Scientist: The target is a lipoate protein ligase from Aquificaceae, possibly just one domain: MIEVRTGAENMTIDWENLLALEEGRREPTKRIYMWSEPTISIGYSQKPREFALPVIRRPTGGGALVHGWDISFSLVDYKEVWGRSFTDIYRNFSERLVDTFRKMGINVELHKQRGNQTHHYFCFFYPNFGELTVGGKKFVACAMRTLKTAFLVHGSVFLNFDYFMLSQITQVPQEELKGRIVCAEEMGLGKEEILQVLCESL

The starting nanobody, numbered sequentially like the target, is: QVQLVESGGGLVQPGGSLRLSCVDSRSNLSRYITNWYRQAPGKERELVAALFSETSKIYADSVKGRFTISRDNAKNTVYLQMRDLKPEDTAVYYCNLVDIESGELSPWGQGTQVTVSS

Predicted starting complex, target first:
Amino acid sequence: MIEVRTGAENMTIDWENLLALEEGRREPTKRIYMWSEPTISIGYSQKPREFALPVIRRPTGGGALVHGWDISFSLVDYKEVWGRSFTDIYRNFSERLVDTFRKMGINVELHKQRGNQTHHYFCFFYPNFGELTVGGKKFVACAMRTLKTAFLVHGSVFLNFDYFMLSQITQVPQEELKGRIVCAEEMGLGKEEILQVLCESL
Amino acid sequence: QVQLVESGGGLVQPGGSLRLSCVDSRSNLSRYITNWYRQAPGKERELVAALFSETSKIYADSVKGRFTISRDNAKNTVYLQMRDLKPEDTAVYYCNLVDIESGELSPWGQGTQVTVSS
């Protein structure tokens, strides 16, 4: 079932689920969700900026991402189930997504190099370690946070862009966006196919 | 042996204001993420706000625009400023720390009662 919530709700739930698992108050959780209105999420250490959209802080790192044309997910689980290190856990999670997409005939690649696009406020245009691309264009954005025993990984699968709106919001020309990002709709995939991938992968 | 101490609760009328304090006898709160929770009778504890840094904060939708979390480094104290209080804000309020480096959570303190009643 896809939840539809505000950015504040989505980020508060993800953070609280992580804290609750670490404390032993809850079981591991997974969520598949959408944003009730277009929203910009910014990373844990990003300087805030004003935009014509709501801006919400994530408990995870990375740069700004525009939501409203995506399906988001989160997984909160114990680290030991997934790997020994931050990098291993992140890779193993991302590889599960890759495997599931490939079973559906979608040729996604796992981006294996660390990137740092610090001169761009919106990092969703540039792949980073653990994110998924198609033809070199970012398709899935992810971020992760660990505590002592638990971790949160959450992210978004790009579903159906409005390139004009994204260009207006980000102040990046449409042609540059089309060269850097790709969405499910452009590959003949809809919400139902993405939901199936997320349900099988989480 | 170090323990969080919450204070600043009390009885207020709807529309009133309170400022809660969270003090840790360990020194440098800048090493920690501070979370404020509340728990009403018969309900689960719920996250109200989190302070990651002076410029990095999260608020629950139910309190956004009315509550402000902040830190005074000189006093080693985190505050929760509550304005426009409503009866549904009635709860025991707790703070809790996450060590940024280790990811460990602090023990719970006793909390501070906030009661909003006409």

How does it sit?

Colleague: All structures and effects here are computed, not measured, with each effect reflecting how a prediction model rates the interface. The binder's Ile33, Asn35, Leu47, Phe52 and Val98 surround Trp15 on a target helix. CDR2 lies against the target's Tyr44, Arg57 and Pro59, while CDR3 reaches its Glu22 and Lys148.

Scientist: What do T55E and S56Y do in CDR2?

Colleague: They are predicted to destabilize the complex. Glu55 loses threonine's backbone hydrogen bond to target Arg57. Tyr56 packs against the target's Tyr44, Arg57 and Arg58 and bonds to the Arg57 backbone, but gives up serine's bond to the Tyr44 backbone. A small hydroxyl side chain may fit better there.

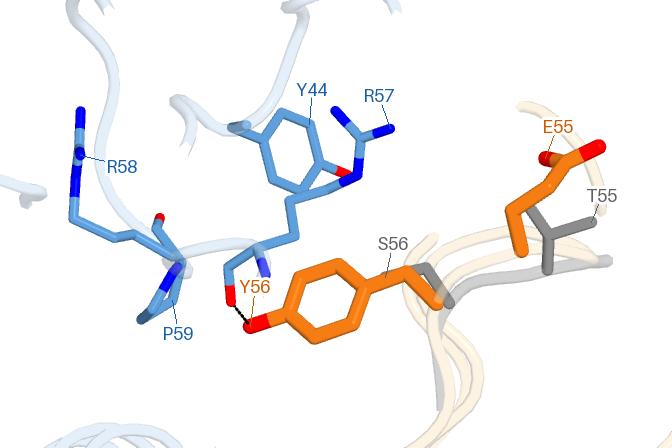
S56Y and T55E near target Tyr44, Arg57 and Arg58, with the old binder overlaid on the new pose, old side chains gray, new ones orange and target residues blue. Here and below, any dashes link polar atoms that lie close in one sampled model; the text goes by what most predictions agree on, which may be fewer bonds.

Scientist: And I58S with G103F?

Colleague: Predicted affinity decreases sharply, and the mutant has no reliable placement. In the baseline, Ile58 rests on target Arg57 and Pro59, and Gly103 pairs backbones with target Lys148. Serine offers less greasy surface, while phenylalanine may crowd that pairing.

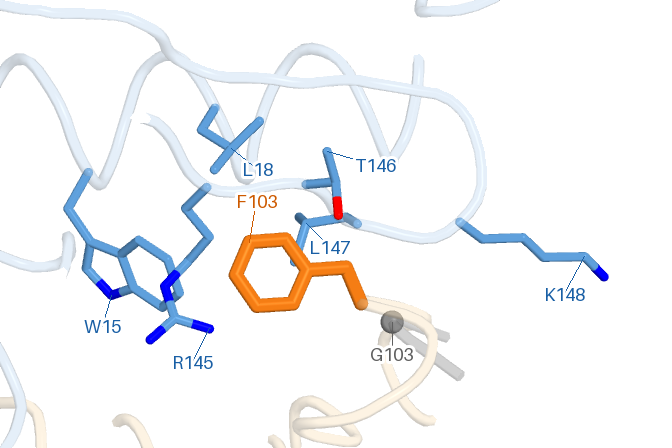
G103F, overlaid on the baseline pose, near target Arg145, Leu147 and Lys148.

Scientist: How about F52L and G103S?

Colleague: These are expected to hurt badly, leaving the binding mode uncertain. Phe52 spans the target's Trp15, Tyr44 and Pro59, which may take an aromatic ring. Serine could also restrict a backbone shape that glycine allows.

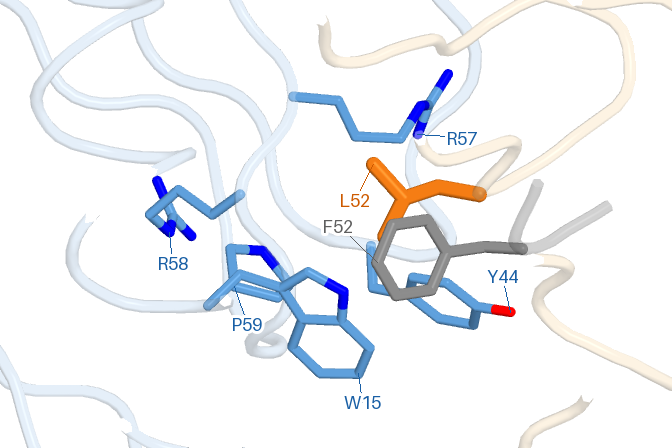
F52L beside target Trp15, Tyr44 and Pro59.

Scientist: What about E104N and L105Y in CDR3?

Colleague: The pair is predicted to diminish binding greatly, with no trustworthy pose. Asparagine lacks the charge for Glu104's salt bridge to target Lys148, and tyrosine may be too bulky where Leu105 meets target Glu22.

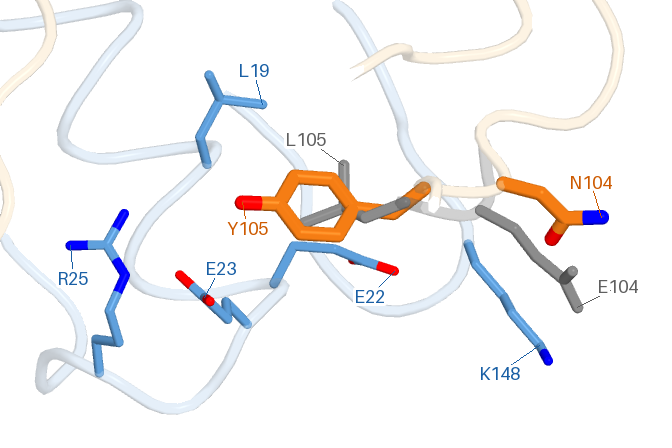
L105Y and E104N with target Leu19, Glu22, Glu23 and Lys148.

Scientist: And Y59H plus V98K?

Colleague: They are predicted to destabilize the complex severely, and the model cannot settle on a pose. The binder's Tyr59 only grazes target Ala8 and Thr12, whereas Val98 lies against Trp15. Burying a lysine charge there is a plausible cause, though it isn't isolated.

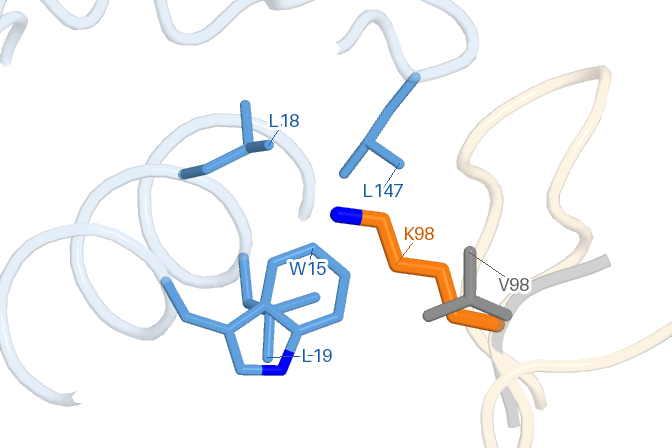
V98K, overlaid on the baseline pose, near target Trp15, Leu18 and Leu19.

Scientist: What happens with T55G, V98T and S102G?

Colleague: Predicted affinity decreases steeply. Gly55 loses the backbone bond to target Arg57, and Gly102 the light touch on target Leu147 and Lys148. Thr98 still meets target Trp15, but the binder's Phe52 leaves it as Ile58 moves in. Added loop flexibility or a more polar neighbour for the tryptophan might be responsible.

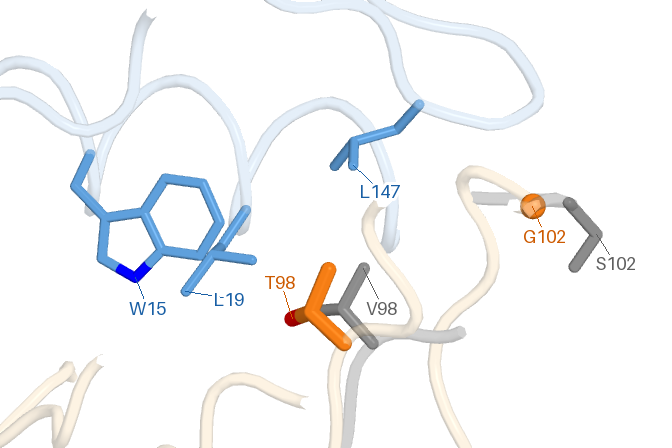
V98T and S102G with target Trp15, Leu19 and Leu147.

Scientist: And N35D with L105V?

Colleague: That is expected to hurt greatly, and no dependable pose emerges. Asn35, in CDR1, hydrogen-bonds to target Trp15 and touches Leu19. Aspartate would bring negative charge toward an already acidic helix, and valine may fall short of target Glu22.

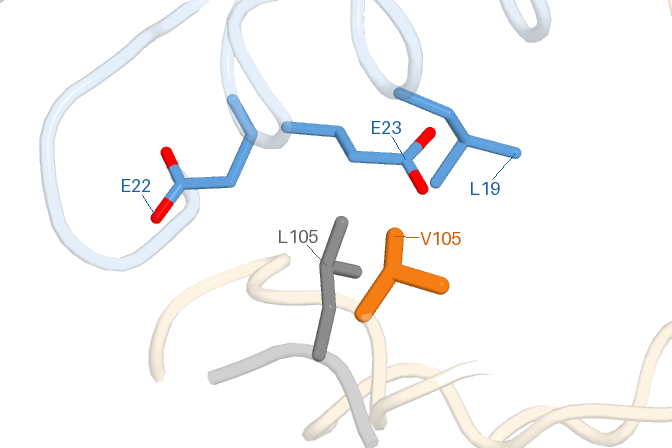
L105V, overlaid on the baseline pose, beside target Leu19, Glu22 and Glu23.

Scientist: What about G103D and E104D?

Colleague: They are predicted to diminish binding drastically, leaving the placement unclear. Both original residues hold target Lys148. Asp104 keeps the charge but shortens the reach, and Asp103 may distort the backbone pairing.

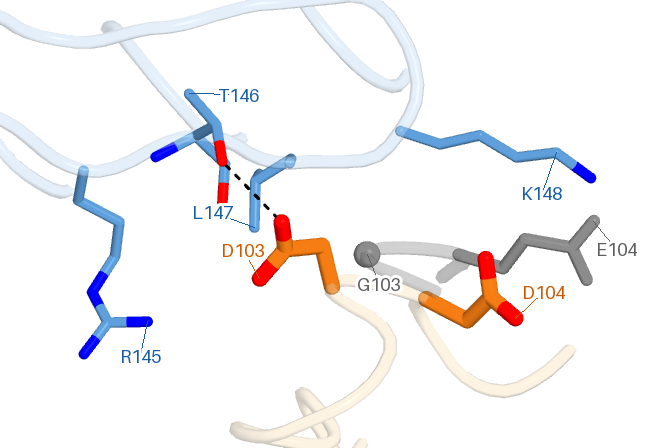
G103D and E104D near target Arg145, Leu147 and Lys148.

Scientist: How do N28D and K57T fare?

Colleague: Predicted affinity increases, and this mutant becomes the baseline. Binder position 28 has no lasting contact either way, and position 57 still only brushes target Arg57. Framework Leu47 gains a backbone hydrogen bond to target Glu16. Removing a positive charge near the arginine might help, but the contacts offer little explanation.

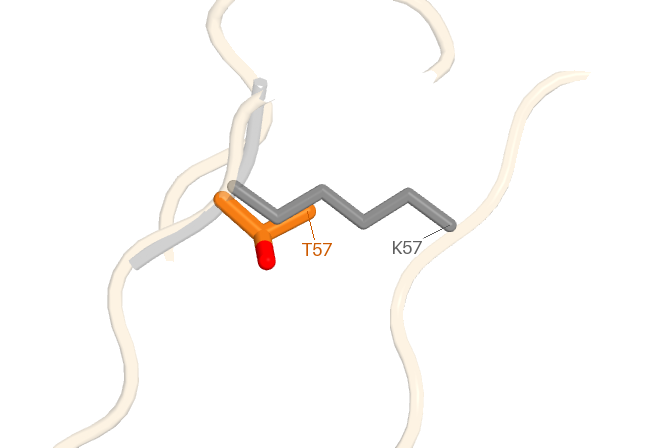
K57T, with no target residue close enough to draw.

Scientist: From there, what do I33L, I58Q and E104W do?

Colleague: They are predicted to destabilize the complex heavily, with no credible pose. Leucine reshapes the CDR1 contact with target Trp15, glutamine puts a polar group where Ile58 meets target Thr12, Arg57 and Pro59, and tryptophan cannot form the salt bridge to target Lys148. Any could contribute.

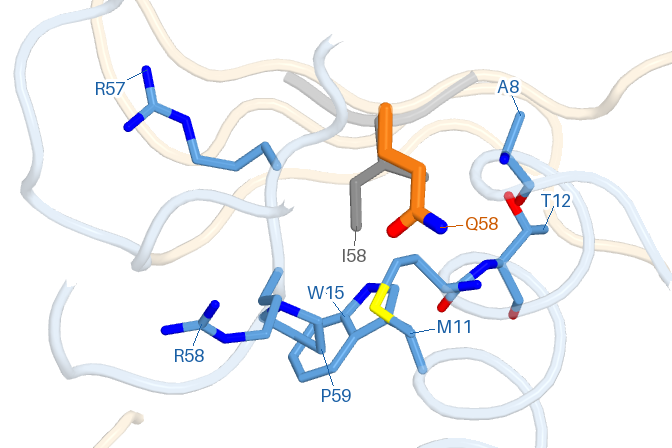
I58Q, overlaid on the baseline pose, among target Thr12, Arg57 and Pro59.

Scientist: And I33L with I58T and G103N?

Colleague: Predicted affinity decreases just as decisively, and the pose is again unresolved. Threonine keeps isoleucine's branching but is smaller and more polar, and asparagine may disturb the pairing with target Lys148. Leu33 has no test on its own, so its role stays open.

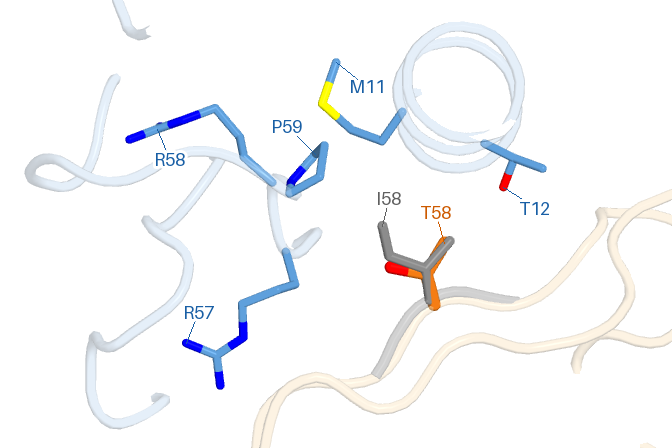
I58T, overlaid on the baseline pose, near target Thr12, Arg57 and Pro59.

Scientist: What about S53E, I58L and L105I?

Colleague: Together they are predicted to boost binding greatly, giving a new baseline. Glu53 packs on target Tyr44 and Ser45, where serine had no stable contact. Leu58 shifts from the target's Arg57 and Pro59 to Met11, Trp15 and Ile56, while keeping Thr12. Ile105 adds target Leu19 to its contacts with Glu22 and Glu23. The binder's Asn96 replaces Trp108 in bonding to Glu23, and Thr55 loses its backbone bond. Better hydrophobic packing is a reasonable inference, though no single mutation can take the credit.

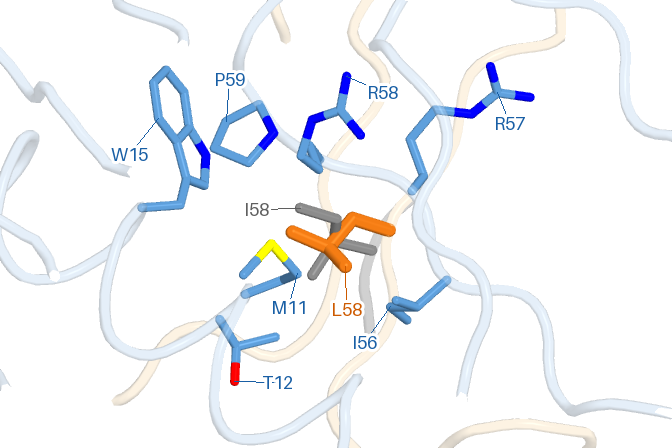
I58L among target Met11, Thr12, Trp15 and Ile56.

Scientist: And A50S with F52S?

Colleague: These are expected to hurt severely, and the mutant cannot be docked with any certainty. Ala50 only skims target Trp15, but Phe52 bridges the target's Trp15, Tyr44, Arg57 and Pro59. Serine probably leaves a gap, consistent with the earlier Leu52 mutant.

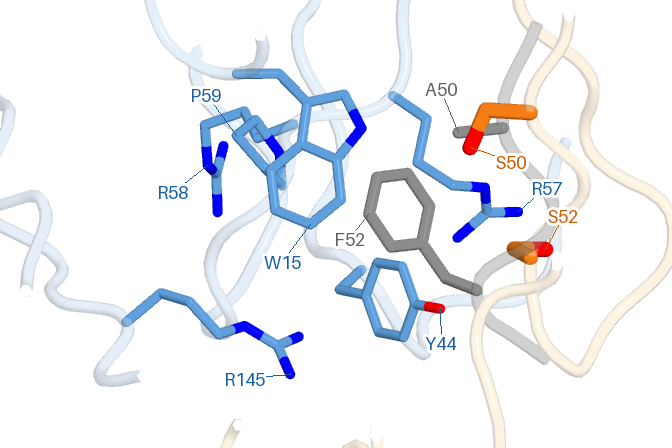
F52S and A50S near target Trp15, Tyr44, Arg57 and Pro59.

Scientist: What do T55D and T57A do?

Colleague: They are predicted to stabilize the complex, and both are carried forward. Asp55 loses a faint contact with target Arg57, while Ala57 keeps one. Framework Tyr37 gains hydrogen bonds to target Glu16 and Arg25, although the binder's Glu44 loses its salt bridge to target Arg26 and Leu47 its bond to Glu16. Any benefit seems indirect.

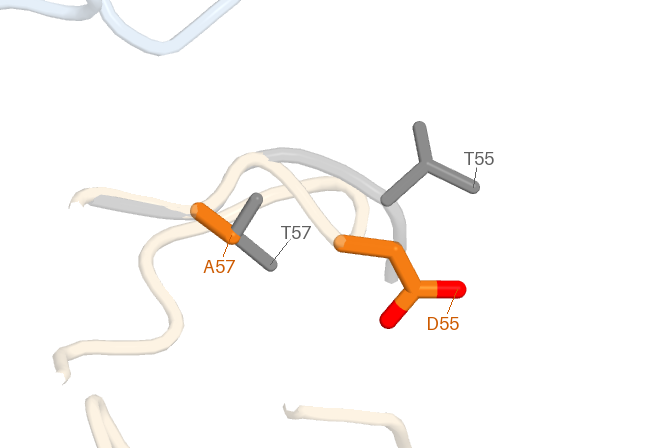
T57A and T55D, with no target residue near enough to show.

Scientist: And E54G with A57P?

Colleague: Predicted affinity is essentially unchanged, so the baseline stays. Gly54 gives up packing on target Ser45, the binder's Ser56 stops packing on target Tyr44, and Pro57 just brushes target Arg57. This edge appears tolerant.

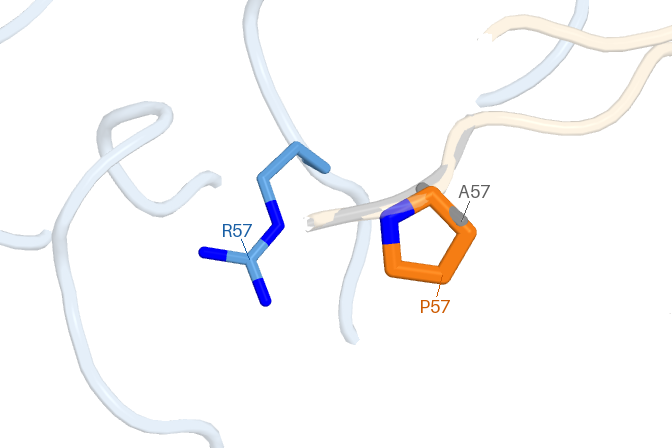
A57P beside target Arg57.

Scientist: Which design comes out best overall?

Colleague: The one carrying N28D, S53E, T55D, K57A, I58L and L105I. It has a confidently modelled interface and far higher predicted affinity than the start: QVQLVESGGGLVQPGGSLRLSCVDSRSDLSRYITNWYRQAPGKERELVAALFEEDSALYADSVKGRFTISRDNAKNTVYLQMRDLKPEDTAVYYCNLVDIESGEISPWGQGTQVTVSS

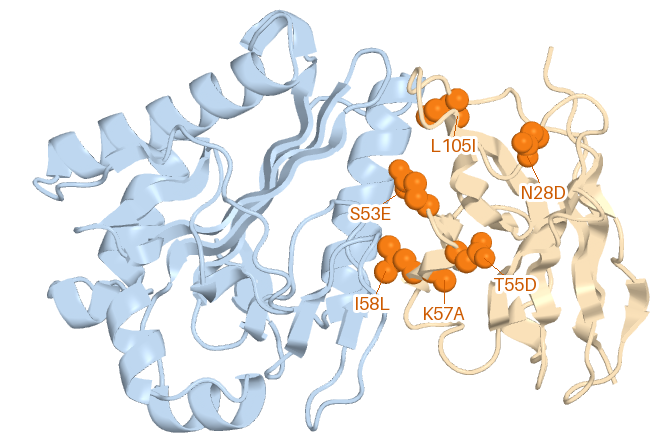
The final complex, with the target pale blue, the binder pale orange and side chains that differ from the start as orange spheres.

Scientist: So what does this target want from a binder?

Colleague: The predictions favor hydrophobic cover for target Trp15, from Ile33, Leu47 and an aromatic Phe52, alongside a neutral hydrogen-bonding Asn35. They favor leucine at binder position 58 against target Met11, Thr12 and Ile56, and isoleucine at 105 against target Leu19.

Polar partners complete the interface. Gly103 and Glu104 hold target Lys148, Glu53 forms a salt bridge with target Arg145 in the final model, and Ser56 bonds to the target's Tyr44 backbone. Tyr37 and Asn96 meet target Glu16 and Glu23, respectively.

The predictions argue against polar residues at binder positions 58 and 98, shrinking Phe52, or replacing Gly103 or Glu104, while positions 54, 55 and 57 allow some variation. Since every mutant combines mutations, each of these preferences remains an inference.